# Design review: a nanobody against an Allacma fusca Roadblock/LAMTOR2 domain-containing protein

A leucine on a strand of the target, a Roadblock/LAMTOR2 domain-containing protein from Allacma fusca, sat where the three binding loops (CDRs) of the starting nanobody met. All structures and outcomes here were computed, and none was measured experimentally.

Target sequence: MQADDIDDTVKRIAGHRGVLGVIIAARDGMPIKTTMDNTSTVLYVGTAIALFERSQSLVRDVDPSNALQFMRIRTAKYELMVSVEEEYIVVAVQNTKFTE

Starting nanobody: QVQLVESGGGSVQAGGSLRLSCAASGQTDSLAAFGWFRQAPGKEREGVAALFRVGGSTYYADSVKGRFTVSLDNAKNTVYLQMNSLKPEDTALYYCAAKKPSFGTTDPFADFEYWGQGTQVTVSA

Predicted complex (target, then binder):
């Protein structure tokens, strides 16, 4: 996996409207690149990995020939997006709501 | 474009308190962090406090830790710096700053892109 691929991915995702943070981590959870502070990076990566693994199992239990590619979780404050690539995990946080 | 406007500066005696405000306007939807910086005459500008929007983590310079508090009102897009137990050494021009998500450093005070005009804080003995 190439550093240029990671940089391109981060730039593309971080350029979307409302993106507040982007994290690239190794499949084991080691952060590779982050726009967020260290405390938040560790927390978001750990929880995203655990959730993705369980969600992947759900997808395969329902249809063994399928695979989870991407998941999006909307909360009251923002949206969490998790994608697992061959060698890394991408976690993004997007602001979907502003001041009323 | 992002516009930052500070207010709340002034003169106070040592031991007193001031609250600085910073109203953010424009394209604020992708601002990931806010910061307060200060510059005393003849000195380099230094980070005072930073707040990350995701997770709400806050960071402070050692010289102000325990005395200053940074907070954000998301509804108003307004950042505050509550300054208590003020000392003459806190006299400076205080700047509000903000940044979009940026790569690279673990320094919470690095890579700020947008800056206000500054508001003067003067603390007399």
């Amino acid at each position: 996996m190439q550093a240029d691929d990671i940089d391109d991915t981060v730039k593309r995702i971080a350029g979307h409207r409302g993106v507040l943070g982007v994290i690239i981590a190794a499949r084991d959870g080691m952060p590779i690149k982050t726009t967020m502070d260290n405390t938040s990076t560790v927390l978001y990566v750990g929880t995203a990995i655990a959730l993705f693994e369980r969600s992947q199992s759900l997808v395969r239990d329902v249809d063994p020939s399928n695979a989870l590619q991407f998941m999006r979780i909307r909360t009251a404050k923002y949206e969490l997006m998790v994608s697992v690539e061959e060698e890394y995990i991408v976690v993004a946080v997007q602001n979907t709501k502003f001041t009323e | 474009q992002v516009q930052l406007v500070e207010s709340g500066g002034g003169s106070v005696q040592a031991g007193g308190s001031l609250r600085l405000s910073c109203a953010a306007s424009g394209q604020t939807d992708s601002l990931a962090a806010f910061g307060w910086f200060r510059q005393a005459p003849g000195k380099e500008r230094e980070g005072v406090a930073a707040l990350f929007r995701v997770g709400g983590s806050t960071y402070y310079a050692d010289s102000v830790k325990g005395r200053f508090t940074v907070s954000l009102d998301n509804a108003k897009n307004t950042v505050y710096l509550q300054m208590n137990s003020l000392k003459p050494e806190d006299t400076a021009l205080y700047y509000c700053a903000a940044k979009k998500p940026s790569f690279g450093t673990t320094d919470p005070f690095a890579d700020f892109e947008y800056w206000g005009q500054g508001t003067q804080v003067t603390v007399s003995a």

Numbering runs sequentially along each chain, without an antibody scheme, and every change was made in the binder. At the start, binder R53, V54 and P101 gathered around that leucine, target L20. Binder F52, S57 and Y59 met target D37, while CDR1 reached target R17 and G18. Each mutant was built on and compared with the baseline, the best design up to that point.

## V54->D and S102->Q

Against the starting baseline, V54->D with S102->Q sharply lowered predicted affinity. In CDR2, V54 had nestled among target L20, M36, Y44, Y78 and V93, while S102 in CDR3 only grazed target T34 and T35. The mutant could not be placed reliably. Burying a carboxylate in that hydrophobic pocket was the likely cost, although the changes were not tested separately.

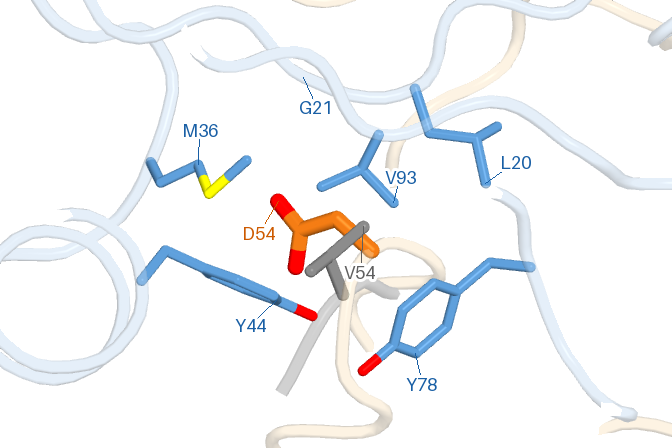
V54->D, with the old side chain gray, the new one orange, and target residues including L20, M36 and Y44 blue. In every panel, a dashed line is a polar contact in that particular model; the text goes by what most predictions agree on, which may be fewer bonds.

## G55->A and P101->E

When G55->A and P101->E were modeled, the complex was strongly destabilized, and no dependable arrangement emerged. G55 in CDR2 had lightly touched target S40 and Y44, and P101 in CDR3 had rested on target L20, G21 and T35. Glutamate may have suited that uncharged patch poorly, or alanine may have crowded CDR2.

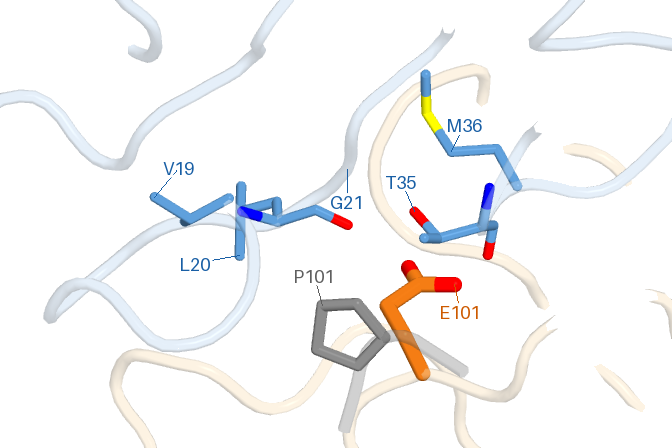
P101->E beside target L20, G21 and T35.

## D29->Y and S102->T

With D29->Y and S102->T, predicted binding came out about equal to the baseline, which was retained. In CDR1, tyrosine kept the contact with target F98 but gave up the salt bridge to target R17 and the backbone hydrogen bond to target N95. T102 brushed the same residues as serine had. The lost polar links therefore seemed dispensable, or their loss was offset.

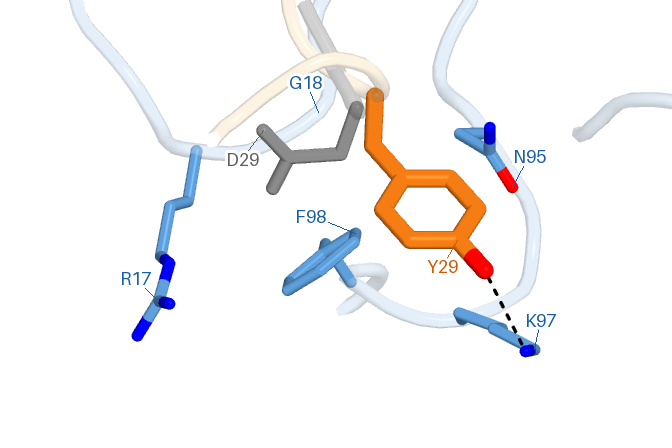
D29->Y near target R17, N95 and F98.

## L31->I and Y59->F

Relative to the baseline, L31->I with Y59->F lowered predicted affinity. F59 in CDR2 still lay against target D37 but lacked the hydroxyl that had hydrogen-bonded to it. Position 31 in CDR1 stayed at the fringe of target L20, and binder D29 lost its backbone bond to target N95. The missing hydroxyl was a plausible cause, though a shift in CDR1 could have contributed.

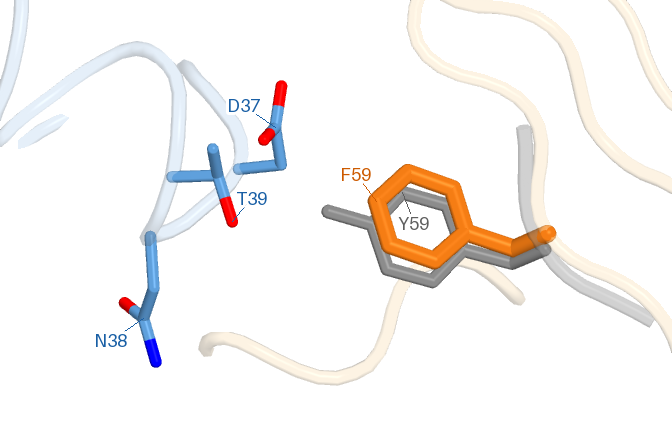
Y59->F beside target D37, N38 and T39.

## P101->L and S102->Q

Modeling P101->L with S102->Q greatly destabilized the complex and left the binder's position uncertain. Proline had offered target L20, G21 and T35 a compact ring while restricting the CDR3 backbone. Leucine preserved the hydrophobic character, so the trouble may have been added bulk at adjacent positions or a looser loop.

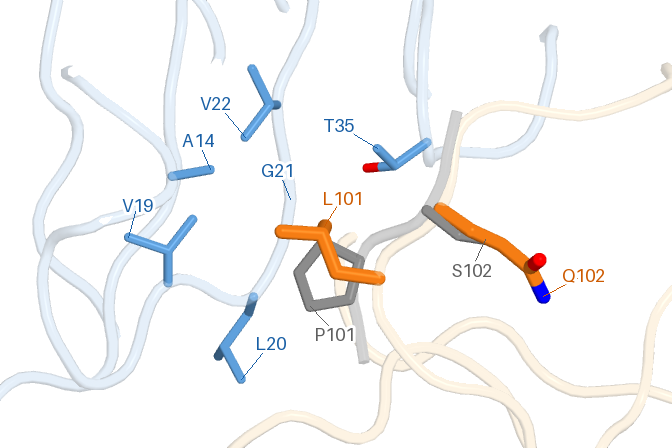
P101->L and S102->Q near target A14, L20, G21 and T35.

## R53->H and S57->E

With R53->H and S57->E in CDR2, computed binding came out weaker than the baseline, without a trustworthy structure. R53 had leaned on target L20, and S57 had hydrogen-bonded to target D37. Glutamate replaced a small donor with a negative charge next to that aspartate, making repulsion a reasonable inference.

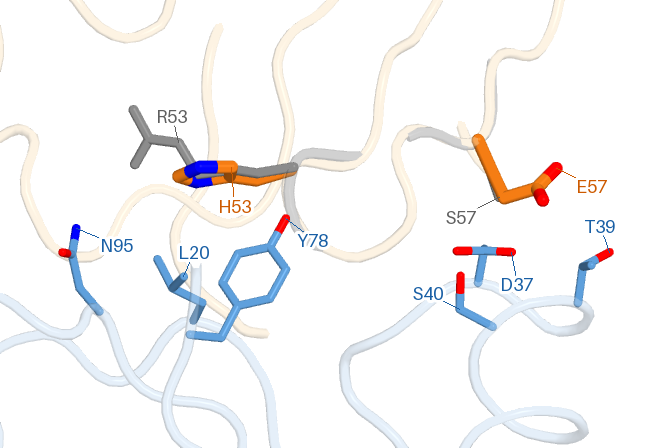
S57->E and R53->H with target L20, D37 and S40.

## R53->H and G104->F

The pair R53->H and G104->F kept predicted affinity near baseline and was not adopted. H53 still contacted target L20, which pointed toward S57->E as the previous mutant's problem. In CDR3, G104 had held no steady contact, whereas F104 formed a backbone-to-backbone hydrogen bond with target T34 and lay across target T34, M36, D37 and N38. Binder F103 traded target T35 for D7. The broader footprint brought no evident net gain.

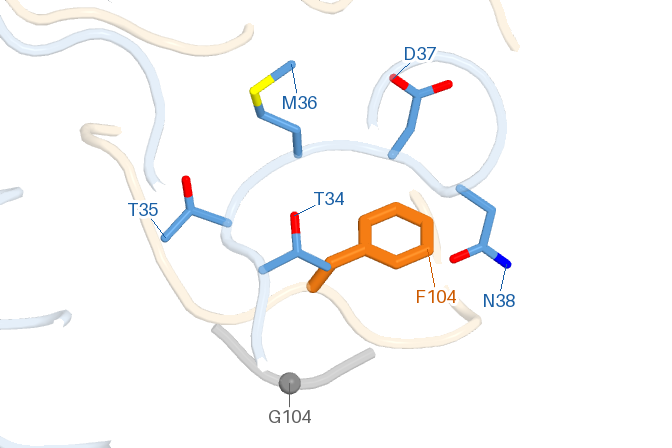
G104->F alongside target T34, M36, D37 and N38.

## F103->V and T106->G

When F103->V and T106->G were modeled, the complex was stabilized, and this mutant became the baseline. V103 kept the contact with V10 on a target helix but released target T35. Position 106 made no steady contact before or after. Between them, binder G104 gained the backbone hydrogen bond to target T34. The smaller side chains may have let CDR3 settle against the strand, but neither change could be credited alone.

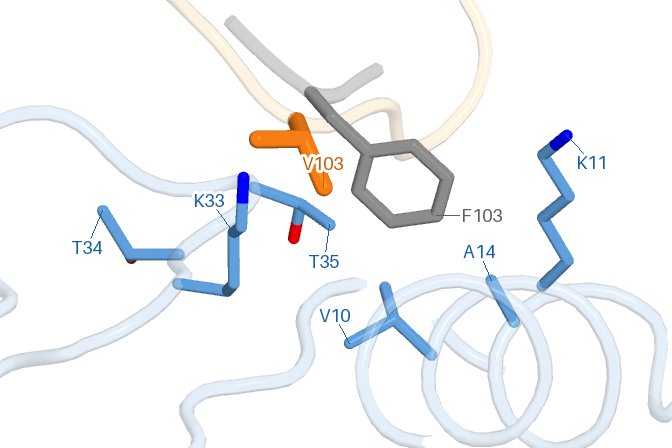
F103->V near target V10, K33, T34 and T35.

## P101->L and G104->Y

With P101->L and G104->Y, predicted binding came out weaker than the new baseline. L101 added target A14, V19 and G21 to the proline's contacts, and Y104 kept the backbone bond while reaching target M36, D37 and N38. However, binder S30 lost its hydrogen bond to the backbone of target G18, and binder V103 left target V10. The larger residues may have gained their contacts by displacing others.

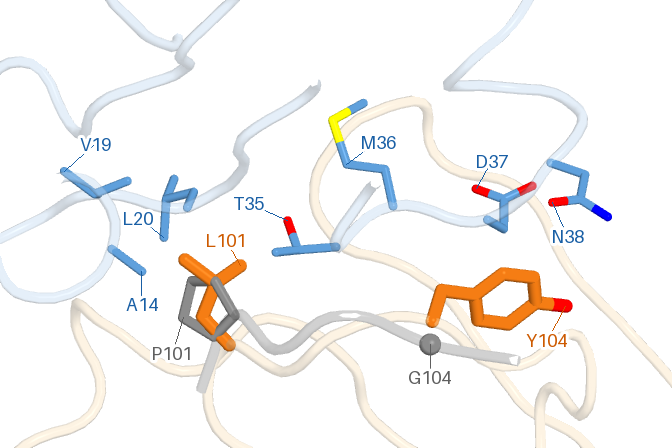
P101->L and G104->Y with target A14, L20, M36 and D37.

## L31->V and G106->L

Compared with the baseline, L31->V with G106->L reduced expected affinity. V31 remained marginal to target L20, and L106 only skimmed target N38, while binder R53 lost its hold on target L20. Leucine 31 may have supported the neighboring loop, or CDR3 may have benefited from glycine's freedom at 106. The contacts did not settle which.

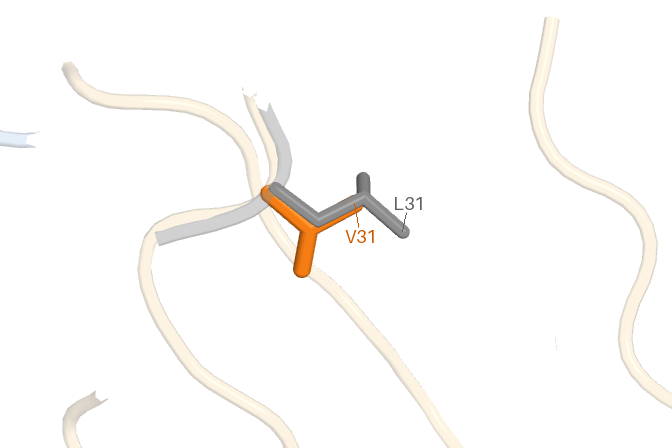
L31->V, with no target residue close enough to be drawn.

## R53->V and K100->L

When R53->V and K100->L were modeled, the complex's stability was essentially unaffected, and the baseline stood. Valine no longer reached target L20, and position 100 in CDR3 had no lasting target contact with either side chain. This suggested that the packing of R53 was expendable, and that its loss alone was unlikely to explain the previous mutant.

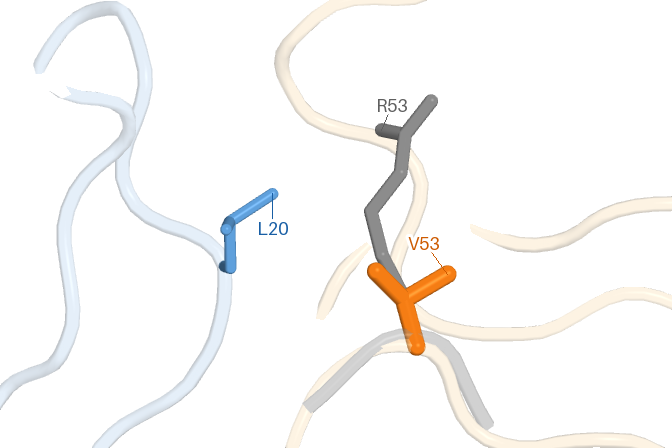
R53->V beside target L20.

## S102->R and V103->I

With S102->R and V103->I, predicted binding came out stronger than the baseline, and both were carried forward. I103 retained target V10 and extended to target D7 and K33. R102, like serine, only grazed target T34 and T35, and binder D29 lost its backbone bond to target N95. Isoleucine's extra carbon plausibly filled space between helix and strand, though a contribution from arginine could not be excluded.

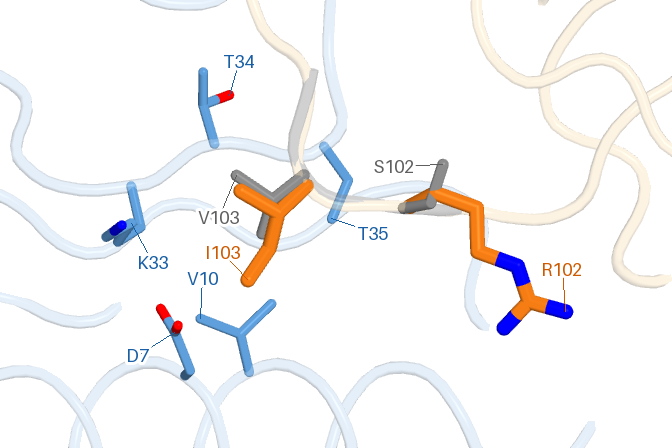
V103->I and S102->R near target D7, V10, K33 and T35.

## G104->M and E113->D

Together, G104->M and E113->D held predicted affinity at about the updated baseline, so the pair was set aside. M104 preserved the backbone bond to target T34 and laid its flexible side chain along target T34, T35 and M36. Position 113, late in CDR3, made no steady target contact. Either the new packing was worth little or the shorter acid offset it indirectly.

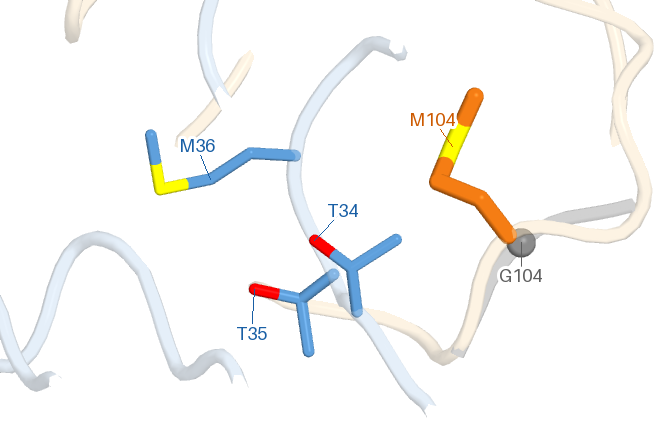
G104->M alongside target T34, T35 and M36.

## G55->K and S57->T

Modeling G55->K with S57->T severely destabilized the complex, and no reliable binding geometry was found. G55 had sat close to target S40 and Y44, and S57 had hydrogen-bonded to target D37 and S40. Lysine demanded far more room, and threonine kept a hydroxyl but added a methyl branch. Either could have crowded CDR2 against the target helix.

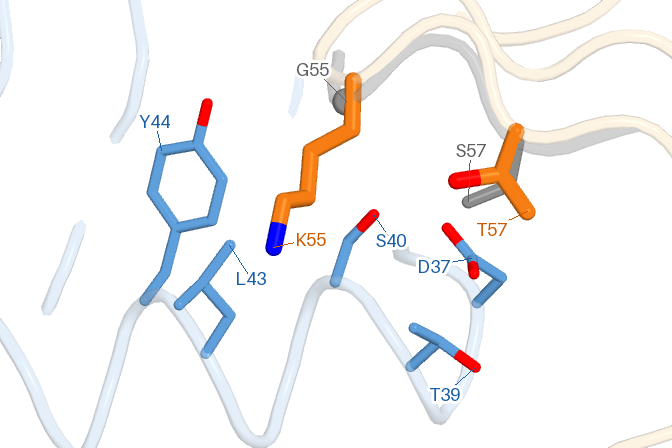
S57->T and G55->K laid onto the earlier design's pose, near target D37, S40 and Y44.

## D29->F and R53->W

With D29->F and R53->W, computed binding came out far weaker than the baseline, and the new contacts could not be assigned. D29 had paired with target R17 and touched target F98, while R53 had rested on target L20. Earlier mutants had tolerated tyrosine at 29 and histidine or valine at 53. Tryptophan's bulk, or the two aromatics together, thus seemed a likelier cause than removing the salt bridge alone.

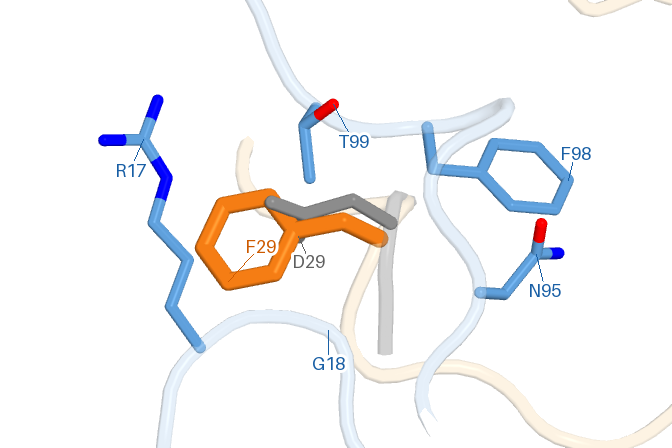
D29->F near target R17, N95 and F98.

## G104->M and P108->Q

Against the baseline, G104->M with P108->Q raised predicted affinity, and both changes were kept. M104 again retained the backbone bond and covered target T34, T35 and M36. Neither proline nor glutamine at 108 in CDR3 steadily touched the target. Methionine had made the same contacts without a gain when paired with E113->D, so contacts did not explain the difference. Q108 may have eased the loop's conformation, or D113 may have masked a benefit of methionine.

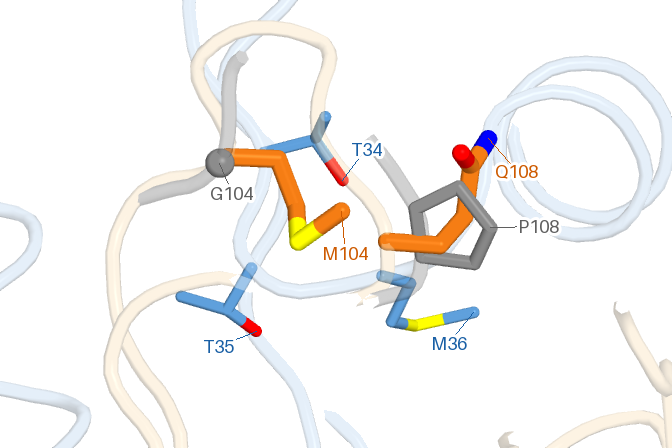
G104->M and P108->Q with target T34, T35 and M36.

## The resulting design

That mutant was the best overall and was predicted to bind far better than the start. It carried S102->R, F103->I (by way of valine), G104->M, T106->G and P108->Q, all in CDR3, and its interface was modeled with confidence.

Final nanobody: QVQLVESGGGSVQAGGSLRLSCAASGQTDSLAAFGWFRQAPGKEREGVAALFRVGGSTYYADSVKGRFTVSLDNAKNTVYLQMNSLKPEDTALYYCAAKKPRIMTGDQFADFEYWGQGTQVTVSA

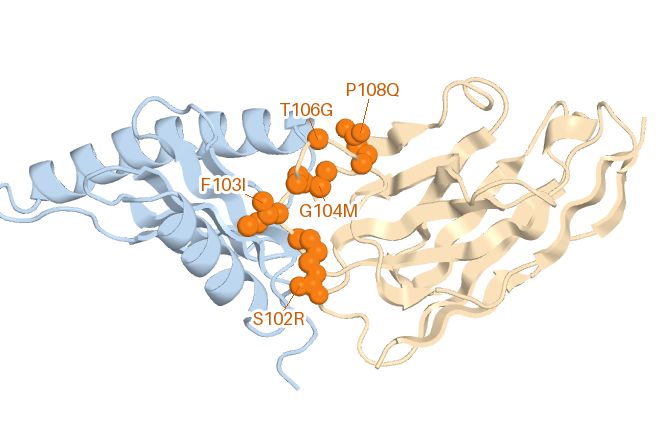
The whole final complex, with the target pale blue, the binder pale orange and side chains that differ from the start as orange spheres.

## What the predictions favored

The predictions favored compact nonpolar residues around target L20: binder V54 in the pocket completed by target M36, Y44 and V93, and binder P101 against target L20 and T35. Target D37 was best served by the hydroxyls of binder S57 and Y59, with binder F52 alongside and glycine retained at 55. In CDR1, S30 bonded to the backbone of target G18, while the salt bridge from D29 to target R17 appeared negotiable.

In CDR3, the preferred combination placed a branched aliphatic residue at 103 against target V10 and bonded the backbone of 104 to target T34, with methionine lying along the adjoining surface. Binder R102, G106 and Q108 accompanied predicted gains despite little or no target contact, but none was tested alone.

Because changes came in pairs, the warnings remained inferences. The predictions argued against acids at binder positions 54, 57 and 101, leucine at 101, any enlargement of G55, tryptophan at 53, and removal of the Y59 hydroxyl. Both mutants that replaced binder L31 also fared worse, and those with an aromatic ring at 104 touched more of the target without improving predicted binding.